Engineer: The target is a DUF1987 domain-containing protein from Bacteroidota, with this sequence: MEKLKIKETTKTPSVSFDPEHGLFEIRGKSIPENSSGFYGPLIQYVEKYAGNPAARTVLSVRFEFFNTSSSNRIHALFKRFERIFLADRDVLIRWYCENSDDNMRDAGRDFKAILQVPFEIVEVDEL

The starting binder is an antibody Fv: VH: QVQLVQSGAEVKKPGASVKVSCKAFGYTLGGNIVHWVRQAPGQGLEWVGWISFNIGVTNYAQKFQGRVTMTRDTSISTAYMELSRLRSDDTAVYYCARQRESDMILDIWGQGTMVTVSS VL: DIQMTQSPSSVSASVGDRVTIACRASESISNYLNWYQQRPGKAPQLLIYAASNLHSGVPSRFSGSGSGTDFTLTINSLQPEDFATYYCQQGYSSRLTFGGGTKLEIK

How does it sit on the target?

Analyst: Every structure and binding effect here is computed, not measured. Numbering runs sequentially along each chain, without an antibody scheme.

Heavy-chain CDR-H1 and CDR-H2 surround Asp110 on a target helix, hydrogen bonding to it through the backbones of Asn32, Phe53, Asn54 and Ile55. Heavy-chain Ile33, Trp50 and Val57 cover target Ile114, while Gln99 and Ser102 in CDR-H3 meet target Ala113. Light-chain Tyr92 adds a backbone hydrogen bond to target Gln116.

Engineer: Explain what heavy-chain Ser102Met does to binding.

Analyst: It greatly impairs predicted binding. The serine rests against target Ala113, whereas the methionine variant has no reliable pose. A longer nonpolar side chain may suit this spot poorly, but there are no new contacts to check that against.

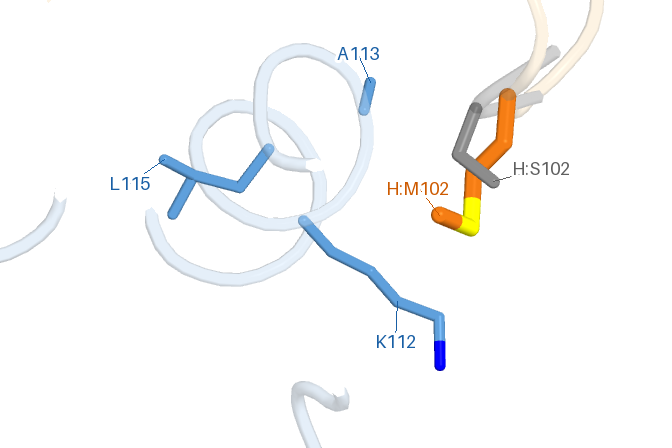
Heavy-chain Ser102Met is overlaid on the earlier pose, with the old side chain gray, the new one orange, and target Lys112, Ala113 and Leu115 blue. Throughout, dashed lines are the polar contacts of just the one model drawn; only those that persist from model to model count as bonds in the text.

Engineer: Tell me if heavy-chain Ile33Lys with Ser102Leu compromises binding.

Analyst: Yes, predicted binding is severely compromised. Ile33 in CDR-H1 lies against target Asp110, Ala113 and Ile114, and Ser102 against target Ala113. With both replaced, the antibody cannot be placed with confidence. Charge beside a hydrophobic patch could be costly, but either replacement may be responsible.

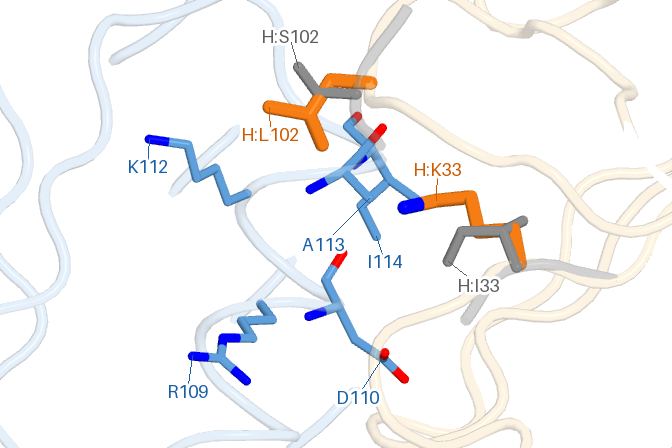
Heavy-chain Ile33Lys and Ser102Leu are overlaid on the earlier pose near target Asp110, Ala113 and Ile114.

Engineer: How does heavy-chain Ser102Arg compare with the starting design in affinity?

Analyst: It outperforms the start in the predictions and becomes the working design. Where serine touches only target Ala113, arginine lies along target Lys112, Ala113 and Gln116 and hydrogen bonds to the backbones of Lys112, Leu115 and Val117. The target helix ends here, and its exposed carbonyls probably suit a long, positively charged hydrogen-bond donor. The gain comes although heavy-chain Ile33 loses contact with target Asp110.

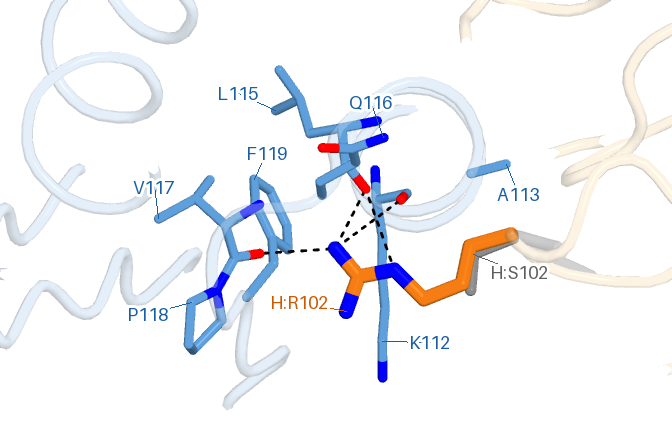
Heavy-chain Ser102Arg is shown with target Lys112, Leu115, Gln116 and Val117.

Engineer: Does the heavy-chain Ile55Thr variant hold the target more tightly?

Analyst: Seemingly not; its modelled grip loosens. This CDR-H2 isoleucine nestles against target Phe66, Ala107, Asp110 and Phe111. Threonine keeps only Ala107 and Phe111, and its backbone bond moves from target Asp110 to Ser71. Nearby, heavy-chain Val57 trades target Ile114 for Phe111. Heavy-chain Ile33 and Ser52 gain contacts with target Asp110, but these apparently cannot repay the lost hydrophobic packing.

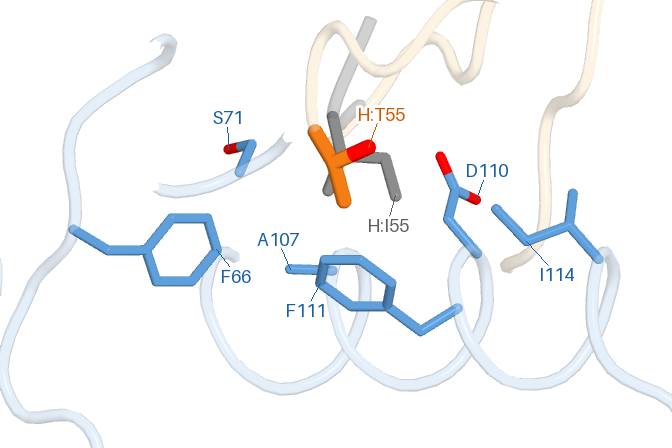
Heavy-chain Ile55Thr is shown with target Phe66, Ser71, Ala107 and Phe111.

Engineer: If we swap in heavy-chain Asn54Ser, does the binder hold on any differently?

Analyst: Not really; predicted binding is about the same, so the working design stays. Both residues touch target Asp106 and Asp110 and bond to Asp110 through their backbone, an interaction that needs no side-chain amide.

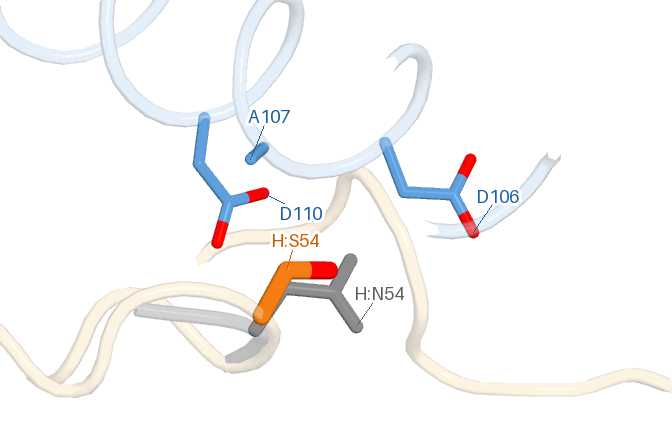
Heavy-chain Asn54Ser is shown with target Asp106, Ala107 and Asp110.

Engineer: What does heavy-chain Arg102Gln do to binding?

Analyst: It sharply impairs computed binding. Glutamine still bonds to the backbones of target Lys112 and Leu115, but loses the bond to Val117 and the packing against Ala113 and Gln116. Being shorter and neutral, it seems unable to span the helix end as arginine does.

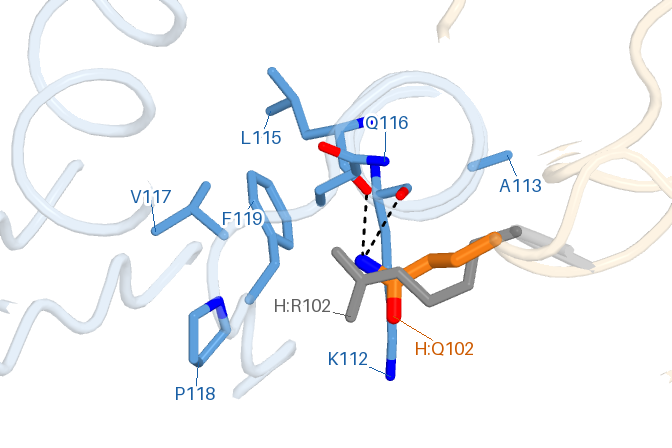
Heavy-chain Arg102Gln is shown with target Lys112, Leu115 and Val117.

Engineer: Tell me if heavy-chain Ile55Val compromises binding.

Analyst: No, predicted binding is intact, though without a clear gain isoleucine stays. Valine keeps the contacts with target Phe66, Ala107, Asp110 and Phe111 and adds a backbone bond to Ser71. Heavy-chain Arg102 also gains a bond to the backbone of target Gln116. Since valine and threonine are similar in shape, their different outcomes suggest that this position needs a nonpolar side chain.

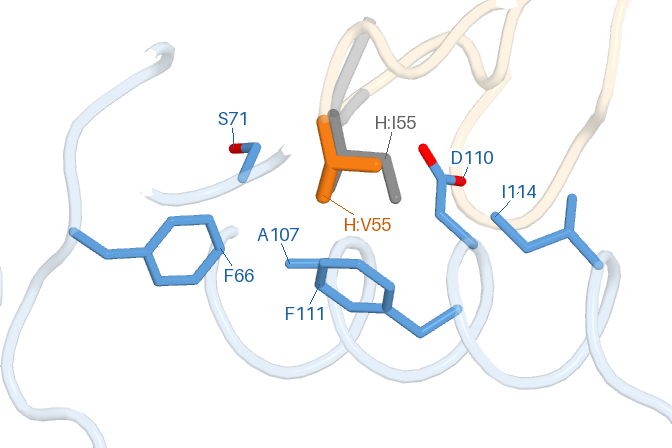
Heavy-chain Ile55Val is shown with target Phe66, Ser71, Ala107 and Phe111.

Engineer: How does heavy-chain Ser52Asn with Asn54Lys compare with the working design?

Analyst: It falls far short in predicted affinity. Both original CDR-H2 residues touch target Asp110, and Asn54 also meets target Asp106. The variant has no trustworthy pose. Larger side chains may crowd the loop around that Asp110, but this round cannot separate the two replacements.

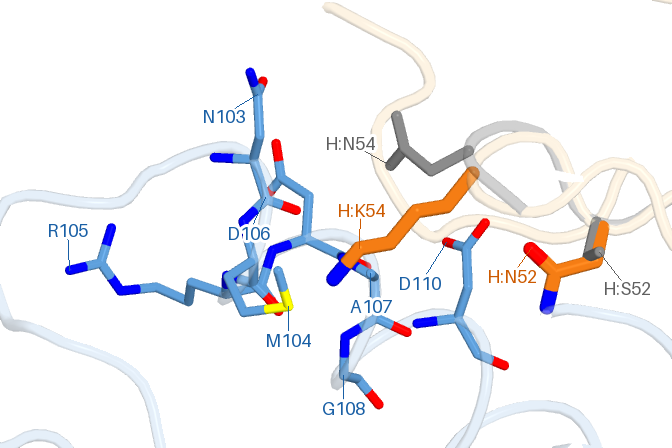
Heavy-chain Ser52Asn and Asn54Lys are overlaid on the earlier pose near target Asp106, Ala107 and Asp110.

Engineer: Does the heavy-chain Ser52Trp variant hold on more tightly?

Analyst: Seemingly not; its computed grip loosens drastically. Serine fits close against target Asp110, and with tryptophan no dependable binding arrangement emerges. The likely reading is that a bulky ring has no room here.

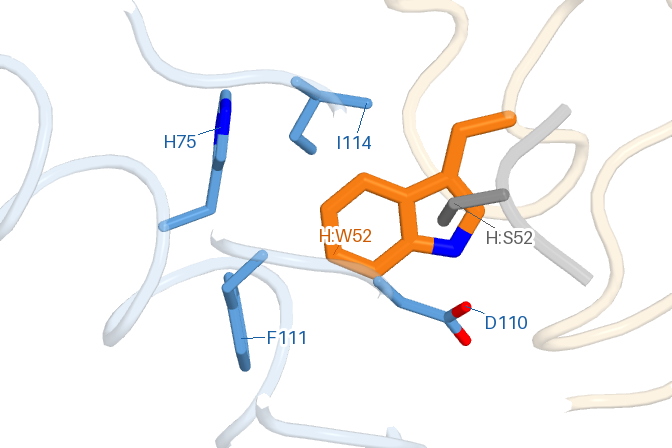
Heavy-chain Ser52Trp is shown with target His75, Asp110, Phe111 and Ile114.

Engineer: If we swap in heavy-chain Arg102Gln and light-chain Tyr92Lys together, does the hold change?

Analyst: Yes, it is predicted to weaken. Of the arginine's contacts, glutamine retains only those with target Lys112. In CDR-L3, lysine keeps the backbone bond that tyrosine makes to target Gln116. The loss is smaller than with Arg102Gln alone, so the light-chain replacement may compensate in part, though the contacts do not show how.

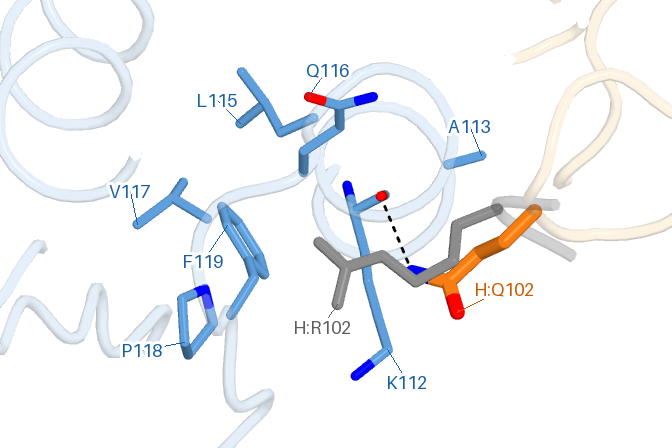
Heavy-chain Arg102Gln is shown with target Lys112, Leu115, Gln116 and Val117.

Engineer: Explain what heavy-chain Trp50Leu does to binding.

Analyst: It impairs modelled binding. The broad tryptophan ring in CDR-H2 leans on target Ile114, while leucine makes no lasting contact with the target. Hydrophobic character is apparently not enough without the reach.

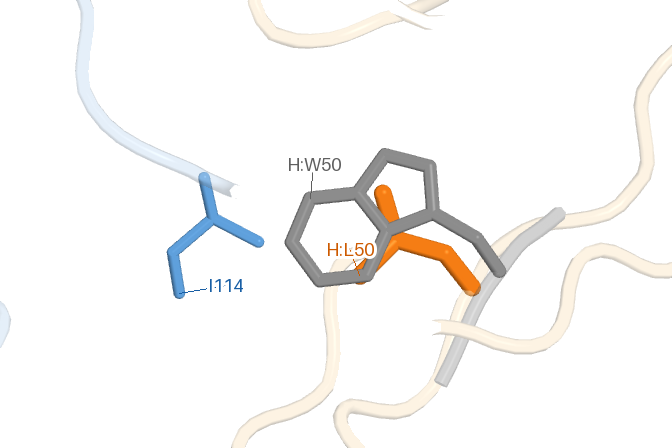
Heavy-chain Trp50Leu is shown with target Ile114.

Engineer: Does heavy-chain Arg102Val compromise binding?

Analyst: Yes, severely, according to the prediction. No convincing pose remains, and valine's side chain cannot donate the hydrogen bonds that arginine makes to target Lys112, Leu115 and Val117. As with methionine, a nonpolar group seems a poor partner for this stretch of backbone.

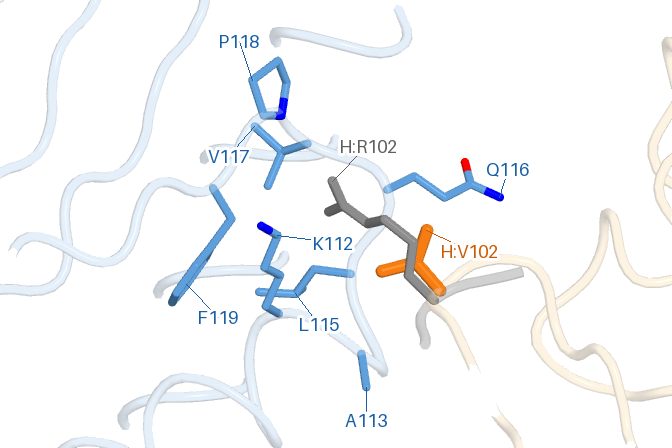
Heavy-chain Arg102Val is overlaid on the earlier pose near target Lys112, Leu115 and Val117.

Engineer: I would like to know how heavy-chain Ser52Ala compares with the working design.

Analyst: It comes out ahead in predicted affinity and is carried forward alongside Arg102. Alanine touches target Asp110 just as serine does, so the contacts do not explain the gain. Perhaps it fits the same tight space without the cost of burying a hydroxyl, which would be consistent with tryptophan faring so badly.

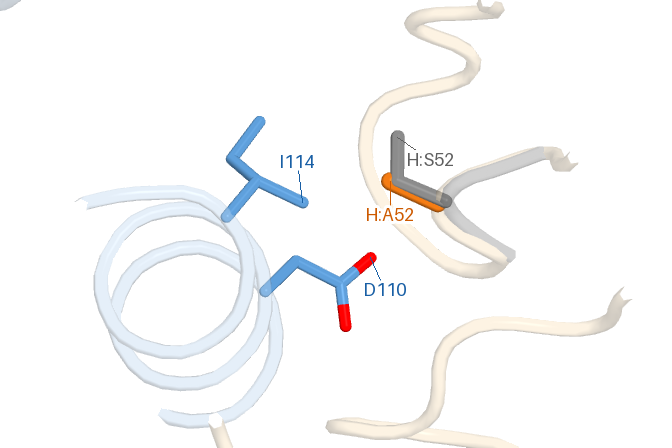
Heavy-chain Ser52Ala is shown with target Asp110 and Ile114.

Engineer: Does the heavy-chain Gly31Asn variant hold the target more tightly?

Analyst: Seemingly not; its expected grip stays similar, and glycine is kept. The CDR-H1 glycine makes a backbone bond to target Asp110, whereas asparagine only grazes target Arg109, Asp110 and Ala113. Heavy-chain Ile33 regains its contact with that aspartate, which may offset the lost bond.

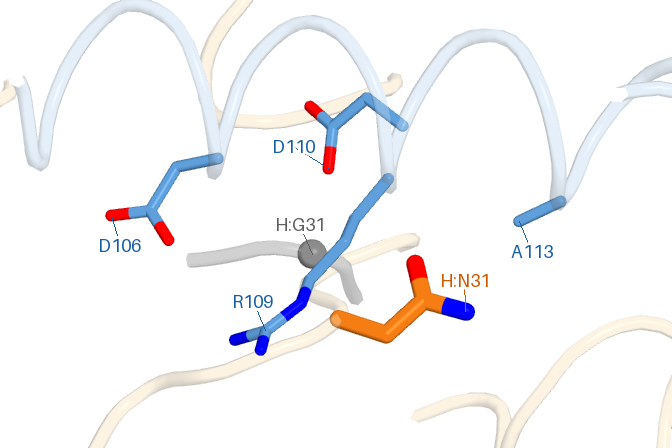
Heavy-chain Gly31Asn is shown with target Arg109, Asp110 and Ala113.

Engineer: If we swap in heavy-chain Asn54Ser with light-chain Leu96Pro, does the binder hold on any differently?

Analyst: Yes, it is predicted to hold on better, and both replacements join the working design. Serine keeps the contact with target Asp106 and the backbone bond to Asp110. It no longer packs against Asp110, but heavy-chain Ile33 now does. Neither leucine nor proline at light-chain position 96 steadily touches the target, so any effect there is probably indirect, perhaps through the shape of CDR-L3. Asn54Ser alone is neutral, which hints at a role for proline, but that round lacks heavy-chain Ala52, so neither replacement can take sole credit.

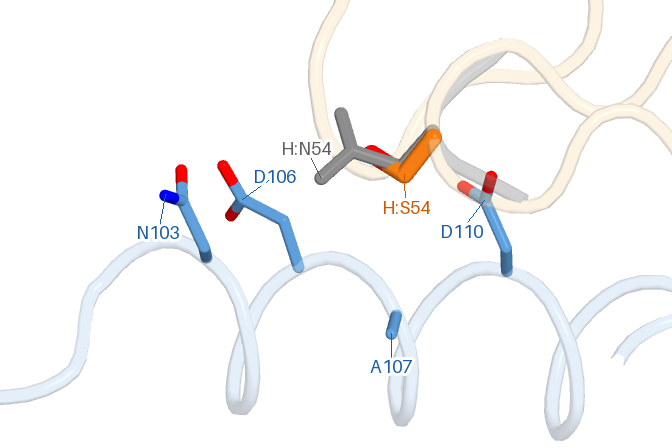
Heavy-chain Asn54Ser is shown with target Asn103, Asp106, Ala107 and Asp110.

Engineer: Explain what heavy-chain Gly30Arg does to binding.

Analyst: It leaves predicted binding essentially unchanged and is not adopted. This CDR-H1 glycine only brushes target Asp106, while arginine rests against it and forms a salt bridge. That pairing may only just repay the cost of shedding water and fixing a flexible side chain in place.

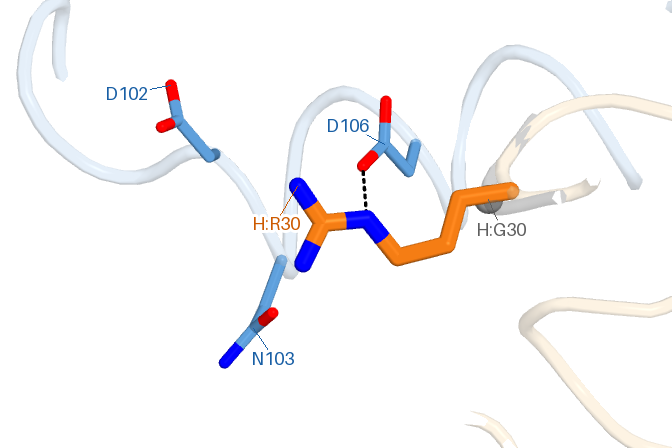
Heavy-chain Gly30Arg is shown with target Asp102, Asn103 and Asp106.

Engineer: Tell me if heavy-chain Gly30Val compromises binding.

Analyst: Yes, computed binding is compromised. Valine makes fuller contact with target Asp106 than glycine does, and heavy-chain Ser54 gains packing against target Asp110, but heavy-chain Gly31 loses its backbone bond to Asp110. Since arginine is tolerated, size is an unlikely cause. Branching next to the backbone may instead distort the loop.

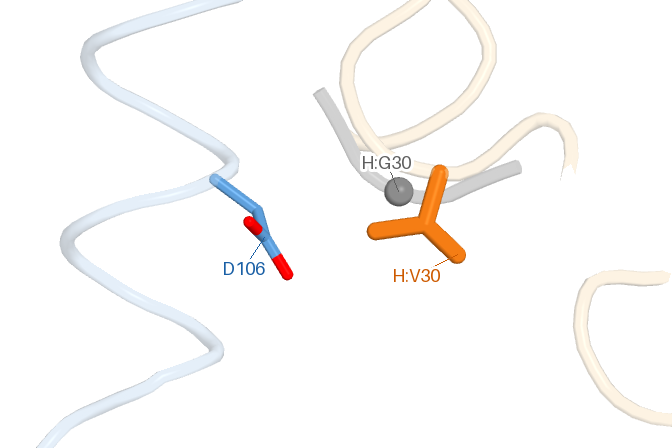
Heavy-chain Gly30Val is shown with target Asp106.

Engineer: Which design comes out best overall?

Analyst: The one carrying heavy-chain Ser52Ala, Asn54Ser and Ser102Arg with light-chain Leu96Pro. Its predicted binding is far better than the start's, and its interface is modelled with confidence.

Its sequence is: VH: QVQLVQSGAEVKKPGASVKVSCKAFGYTLGGNIVHWVRQAPGQGLEWVGWIAFSIGVTNYAQKFQGRVTMTRDTSISTAYMELSRLRSDDTAVYYCARQRERDMILDIWGQGTMVTVSS VL: DIQMTQSPSSVSASVGDRVTIACRASESISNYLNWYQQRPGKAPQLLIYAASNLHSGVPSRFSGSGSGTDFTLTINSLQPEDFATYYCQQGYSSRPTFGGGTKLEIK

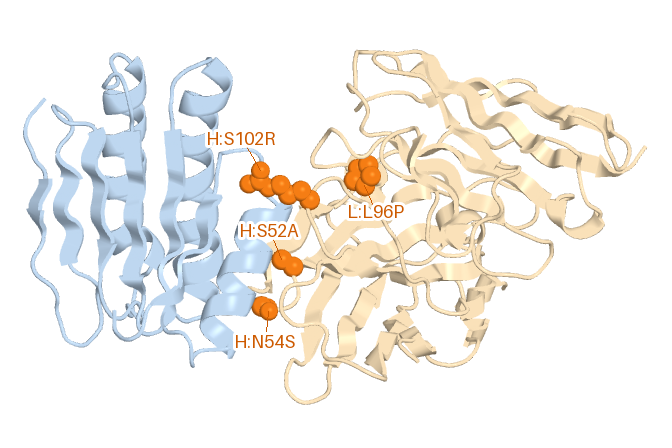
The whole final complex is shown with the target pale blue, the binder pale orange, and the side chains that differ from the start as orange spheres.

Engineer: What does this target want from a binder?

Analyst: The predictions favor arginine at heavy-chain 102, bonding to the backbones of target Lys112, Leu115 and Val117. They also favor a cradle of heavy-chain backbone hydrogen bonds around target Asp110, with a very small residue at position 52, where alanine does best of those tried. Hydrophobic contacts complete the site: heavy-chain Trp50 reaches target Ile114, and isoleucine or valine at heavy-chain 55 meets target Phe66 and Phe111. Heavy-chain Ser54 and light-chain Pro96 are favored as a pair.

On the heavy chain, the predictions argue against methionine, valine or glutamine at 102, bulk at 52, polar threonine at 55, the shorter leucine at 50 and valine at 30. Extra contact from position 30 to target Asp106, even a salt bridge, brings no predicted gain.